How does a small protein grip a surface where aromatic rings lie among charges of both signs? Rings offer greasy faces to cover, but charged groups give up their water reluctantly unless a partner replaces it. That is the problem posed by this site on a galectin from fleas (Pulicidae), and the binder is a nanobody.

The target sequence: MSFFDIFQECCGKSGLPPDITQKPPMPAPPTNHFIGHVPRPLRHGDVVVIKGTVAEEPEKFSINLCCDHHYPPRDIAYHSKTIFGDDDHVVTNQKVGNEWQEQSEPHSNPFQPGSDFTVTIHLNEDGIVTYEGHSNYLHECQHSHDVADVKTVQVWHDVQRVRELTFRFAD

The starting nanobody: QVQLVESGGGLVQAGGSLRLSCAASGFSVSNYPMYWYRQAPGKEREWVAAIDDEFDTAEYADSVKGRFTISRDNAKNTVYLQMNSLKPEDTAVYYCYVKVLSNYWGQGTQVTVSA

Predicted structure:
Amino acid sequence: MSFFDIFQECCGKSGLPPDITQKPPMPAPPTNHFIGHVPRPLRHGDVVVIKGTVAEEPEKFSINLCCDHHYPPRDIAYHSKTIFGDDDHVVTNQKVGNEWQEQSEPHSNPFQPGSDFTVTIHLNEDGIVTYEGHSNYLHECQHSHDVADVKTVQVWHDVQRVRELTFRFAD
Amino acid sequence: QVQLVESGGGLVQAGGSLRLSCAASGFSVSNYPMYWYRQAPGKEREWVAAIDDEFDTAEYADSVKGRFTISRDNAKNTVYLQMNSLKPEDTAVYYCYVKVLSNYWGQGTQVTVSA
């Protein structure tokens, strides 16, 4: 299991970039952009576990099961976006052939600014059930992408740090 | 409260151009995908363009690809639709749309393209 343990990308660290460098107008990498590679094709019954910390003053973050190895992905099997502010909520979507599909109805936001979280994504035959801690806050029927096509787990935007990405295989 | 206000519609000759604006309030346009729809008389409302909030990637209906451009100005909290090479078939009421917690539509702006 060892080398498939967490790979923390340095791109997108919370806080400010080093001040000095102020370099030519080359695009900076995204501030909070974690990519973890899936070590084998996922199957129904598998579980993806992500531990991290929400930024102190978040606007949004997203957790993604992507069918691509790079950012930005063309295909996303499971996109969950958490939005903070006066209207805190979570929505889900999929991306098929570079086109966003229909966004879900809103769900309650279980995350707290500045707090640690454990997100657990269960890839069941009849849908994807996602927990924060012990509380399931999302239940989506998966229709567009085969879970075996997921290549990366990506966390975008206002997460200070992804501390762990773990895969629990059913078999 | 969420509100969308479209502007910039009008009468234009075929081959002309118009730029529509959708001024948003009650939410940040940087946090949600934004959409343009249109509805011609006697027809169902149809999707025209979208811009996502993750990558600023734009998508278009086949009938407008290459002629229309959607863009977003986060500082002004406004979404635009640049419409070039307009055709009489583009005549419609154009609506800005977002789904925040509920579906929100603007009141629409009329675009009329004369032959």

Residues are numbered sequentially along each chain, without an antibody numbering scheme, and CDR1, CDR2 and CDR3 are the nanobody's binding loops. Every structure and outcome here is a computed prediction, untested by experiment. Each trial is compared with the working design, the best one up to that point.

## Trial 1: positions 55 and 100

What happens with F55P in CDR2 and V100E in CDR3? The pair is predicted to be deleterious. The binder's Phe55 lies against the target's Tyr71, Pro72, Pro73, Trp100 and Trp156, while its Val100 only grazes the target's Asp87 and His89. The variant cannot be placed reliably. Losing an aromatic ring could be responsible, as could bringing an acid near Asp87.

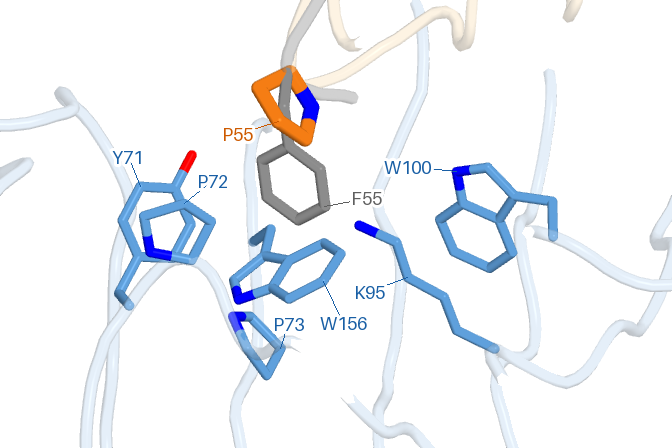
F55P, laid onto the earlier pose, near the target's Tyr71, Pro72, Trp100 and Trp156, with the old side chain gray, the new one orange and target residues blue. The close-ups each come from a single predicted structure, whose polar contacts are dashed; the text follows the consensus of the predictions, so the two can differ.

## Trial 2: positions 52 and 54

How does CDR2 take two new rings, D52F and E54F? This variant scores below the working design. The binder's Asp52 hydrogen-bonds to the target's Trp100 and rests against it; its Glu54 meets the target's His79, Trp100 and Trp156 and hydrogen-bonds to His157. Phenylalanine side chains can make neither bond, which may matter, but no dependable pose emerges to show it.

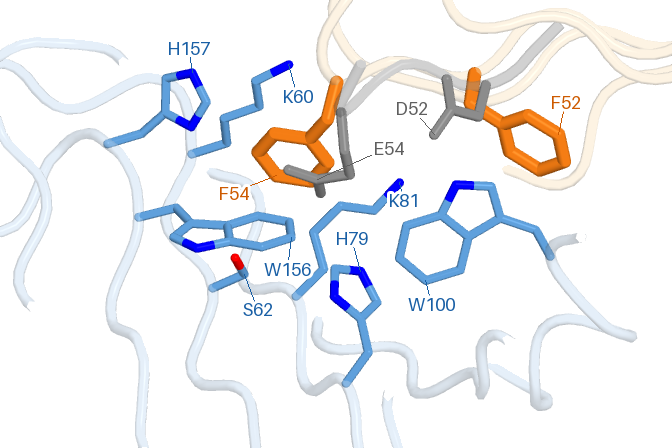
E54F and D52F, with the target's His79, Trp100, Trp156 and His157.

## Trial 3: branched side chains

What about F55V with V100L? Together they are computed to be unfavorable, and the binder's placement becomes uncertain. Both positions stay hydrophobic, so greasiness alone seems insufficient. Valine may be too short to span the target's Tyr71 and Trp156 as Phe55 does, although the leucine could also contribute.

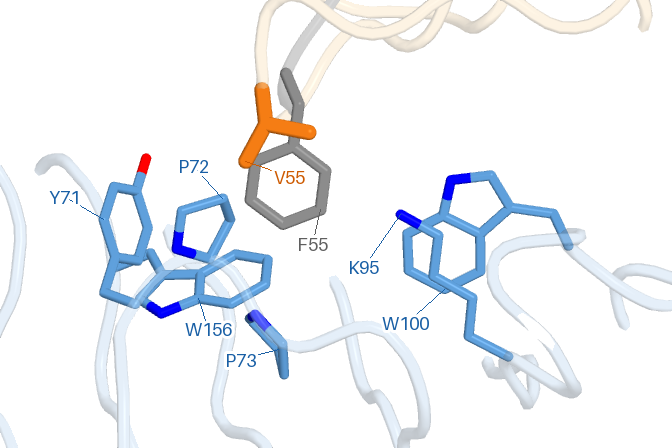
F55V, with the target's Tyr71, Pro72, Pro73, Trp100 and Trp156.

## Trial 4: position 52

What does D52A do alone? It is predicted to diminish binding. Alanine lacks the carboxylate, the likely partner for the ring NH of the target's Trp100, and offers less surface to pack. With no trustworthy pose the mechanism remains an inference, but this time the cost belongs to one position.

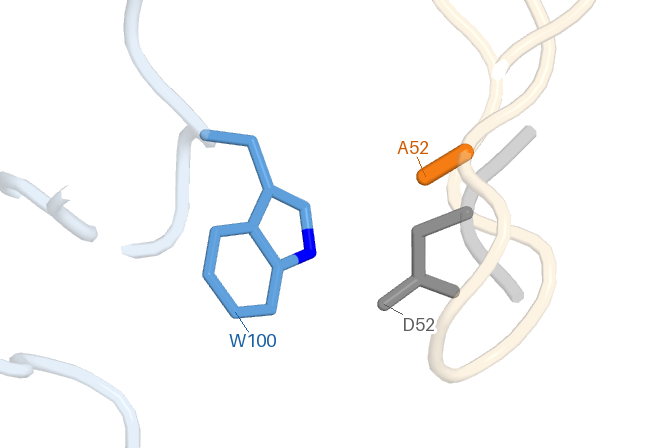
D52A, with the target's Trp100.

## Trial 5: neighbors in CDR2

How do E54I and F55M fare together? They are predicted to destabilize the complex, and no clear pose results. Isoleucine gives up the hydrogen bond from Glu54 to the target's His157. Methionine replaces a flat, rigid ring with a flexible chain, perhaps a poorer match for the target's Tyr71 and prolines. Either could explain the drop.

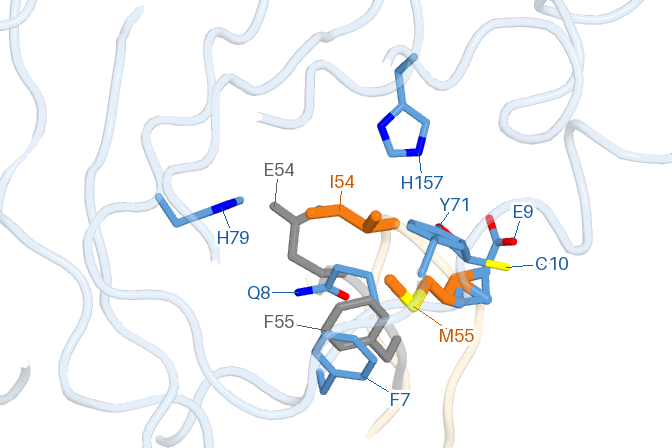
F55M and E54I, with the target's Phe7, Gln8, Glu9, Cys10, Tyr71, His79 and His157.

## Trial 6: positions 30 and 54

And S30P in CDR1, combined with E54S? The result scores below the working design, which is still the starting sequence. The binder's Ser30 hydrogen-bonds through its backbone to the target's Lys60, and proline may distort that stretch. Serine at 54 is probably too short to reach all that Glu54 touches. The pose is too uncertain to check either idea.

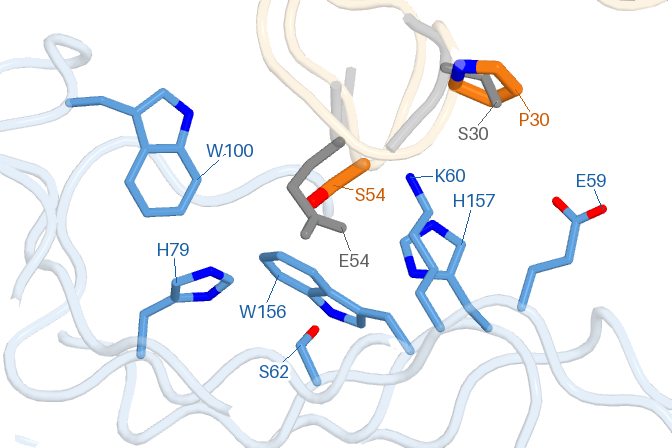
E54S and S30P, with the target's Lys60, His79, Trp156 and His157.

## Trial 7: positions 54 and 101

What follows from E54W in CDR2 and L101I in CDR3? The pair is predicted to boost binding, and both swaps enter the working design. The binder's Trp54 keeps the target's His79, Trp156 and His157 as neighbors, loses Trp100 and the hydrogen bond, and adds Lys60, Phe61, Ser62 and Lys81. A broad indole plausibly suits this patch because it can cover both rings and the hydrocarbon stems of lysines. Ile101 retains the target's Pro106 but lets go of Asp87 and His89.

The pose also shifts. The binder's Val100 gains a backbone hydrogen bond to the target's Gln103, its Tyr32 loses its hold on Asp87 and His89, and its Asp52 stops packing against Trp100. The contacts point toward the tryptophan, but the swaps are not separated here.

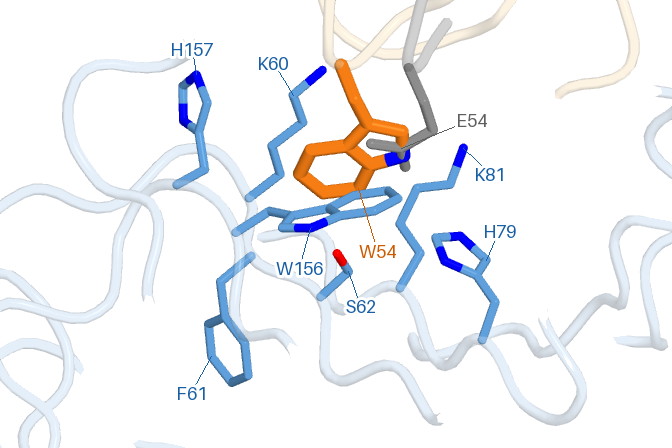
E54W, with the target's Lys60, Phe61, Ser62, His79, Lys81, Trp156 and His157.

## Trial 8: two swaps in CDR1

Where do S30F and Y32F lead? They are computed to be unfavorable. One adds bulk where the binder's backbone bonds to the target's Lys60; the other removes the hydroxyl from Tyr32, which now only brushes the target's Lys81, Ile83 and His89. Crowding is conceivable, but without a reliable pose the contacts do not settle the cause.

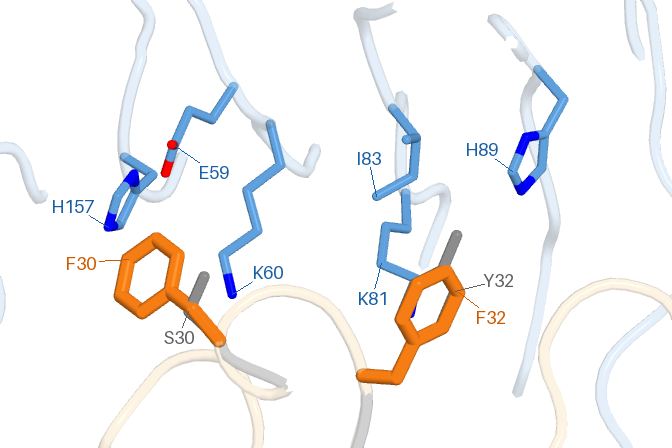
S30F and Y32F, laid onto the earlier pose, with the target's Lys60, Lys81, Ile83 and His89.

## Trial 9: position 53

What does D53Y do in CDR2? It is predicted to be strongly deleterious. The binder's Asp53 forms a salt bridge with the target's Lys81 and a backbone hydrogen bond to Lys60. Tyrosine removes the charge and adds bulk, and the variant finds no convincing pose. A compact acid appears to be what these lysines need.

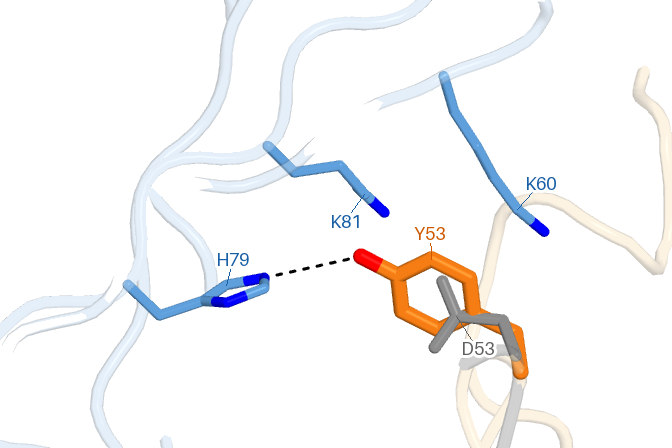
D53Y, with the target's Lys60, His79 and Lys81.

## Trial 10: positions 53 and 101

Does the answer change when I101V accompanies D53Y? This variant also scores far below the working design, with its placement unresolved. Valine shortens the side chain that rests on the target's Pro106. Since D53Y alone does similar damage, we learn little about position 101.

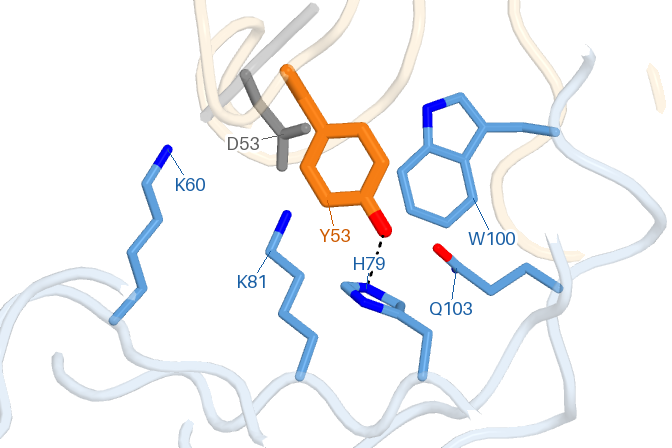
D53Y, with the target's Lys60, His79, Lys81, Trp100 and Gln103.

## Trial 11: positions 33 and 55

What comes of P33A in CDR1 with F55Y? The combination is predicted to diminish binding and yields no firm pose. The binder's Pro33 scarcely reaches the target's Lys81, while Phe55 sits against Tyr71, Pro72, Pro73 and Trp156. The added hydroxyl may fit poorly there, or alanine may loosen CDR1.

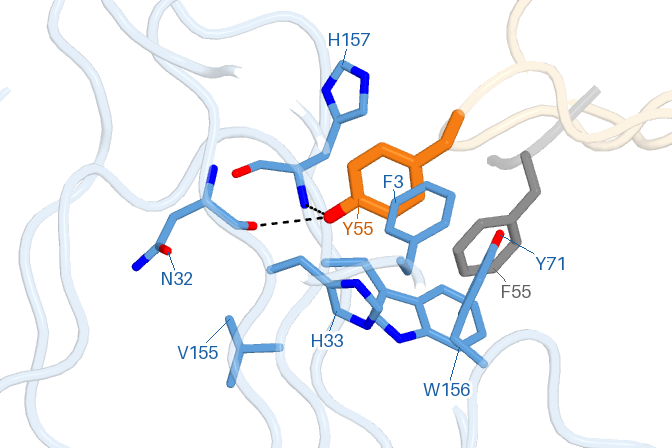
F55Y, with the target's Phe3, Asn32, His33, Tyr71, Val155, Trp156 and His157.

## Trial 12: position 59

What if a CDR2 acid is shortened by E59D? The swap is predicted to be neutral and is not kept. The binder's Glu59 hydrogen-bonds to the target's Asn98, whereas aspartate makes only glancing contact in a shifted pose. That bond seems to be worth little.

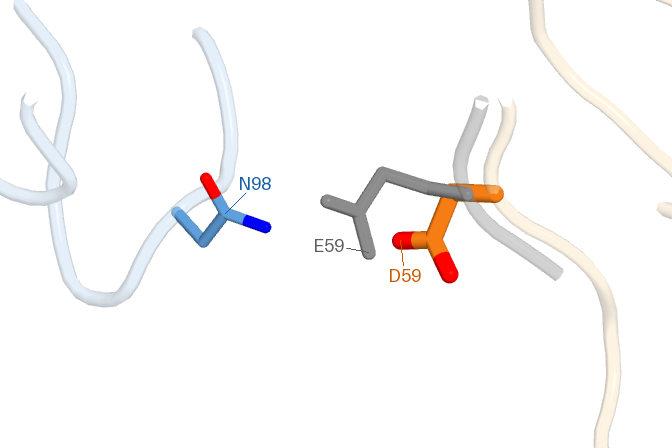
E59D, with the target's Asn98.

## Trial 13: positions 28 and 54

How does S28T in CDR1 fare with the reversal W54E? The pair is computed to be unfavorable, and the pose becomes unreliable. The binder's Ser28 has no lasting contact with the target, while Trp54 covers the patch from Lys60 to His157. Losing the indole is the likelier cause, although the threonine is not tested alone.

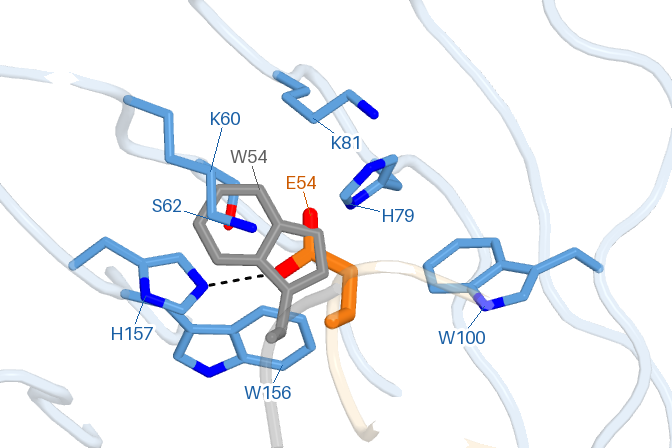
W54E, with the target's Lys60, Ser62, His79, Lys81, Trp156 and His157.

## Trial 14: positions 33 and 59

What do P33I and E59S do together? They are predicted to stabilize the complex greatly, and both are carried forward. Where Pro33 merely skimmed the target's Lys81, Ile33 packs against Trp100, a good hydrophobic partner. Ser59 gives up the bond to the target's Asn98 and lightly touches Glu99; removing an acid near that glutamate may ease repulsion.

As the pose shifts, the binder's Asp52 packs on the target's Trp100 again, its Lys99 regains a salt bridge with Glu105 that the starting design had, and its Ile101 reaches Asp87. The backbone bond from its Val100 to Gln103 is lost. Neither swap can claim the gain alone.

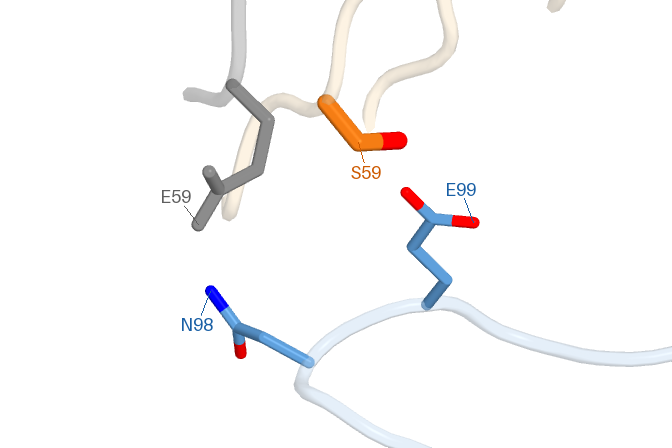
E59S, with the target's Asn98 and Glu99.

## Trial 15: position 100

What is the effect of V100T in CDR3? It scores above the working design and is kept. Both valine and threonine make only marginal contact with the target's His89 and Gln103, so the contacts do not explain the gain. A hydroxyl on a side chain of similar shape might suit the loop or the surrounding water.

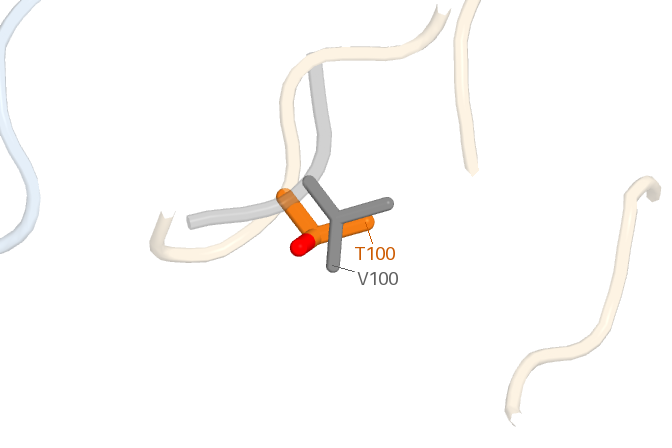
V100T, with no target residue close enough to be drawn.

## What the target wants

The best design carries P33I, E54W, E59S, V100T and L101I. It scores far above the start, and its interface is predicted with confidence.

Its sequence: QVQLVESGGGLVQAGGSLRLSCAASGFSVSNYIMYWYRQAPGKEREWVAAIDDWFDTASYADSVKGRFTISRDNAKNTVYLQMNSLKPEDTAVYYCYVKTISNYWGQGTQVTVSA

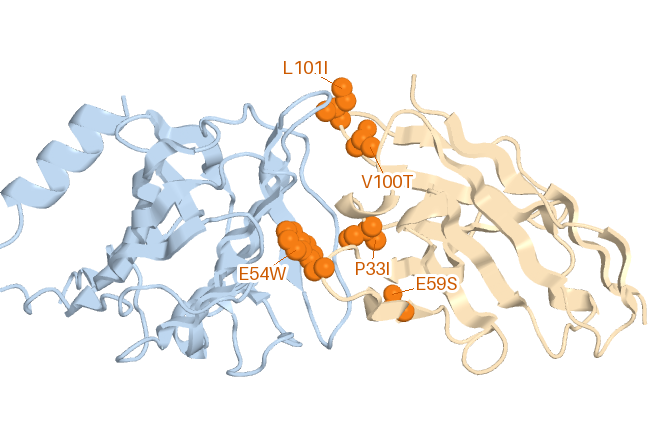
The whole final complex, with the target pale blue, the binder pale orange and the side chains that differ from the start as orange spheres.

The predictions favor a CDR2 that pairs small acids with large rings. The binder's Asp52 hydrogen-bonds to the target's Trp100, and its Asp53 forms salt bridges with Lys60 and Lys81. Its Trp54 spreads over those lysines and nearby rings, including His79 and Trp156, while its Phe55 meets Tyr71, Pro72 and Trp156.

Around that core, CDR1 supplies backbone bonds from Ser30 and Asn31 to the target's lysines, Tyr32 against Ile83 and His89, and a hydrophobic Ile33 against Trp100. In CDR3, a positive Lys99 pairs with the target's Glu105 and bonds to Gln103, and an aliphatic Ile101 rests on Asp87, His89 and Pro106. Small polar residues suit binder positions 59 and 100, which touch the target only lightly.

The clearest things to avoid are tyrosine at 53 and alanine at 52, each predicted to be deleterious alone. Every variant that replaces Phe55 or Ser30 also scores lower, but always with a second swap, so the case for keeping those two is less certain.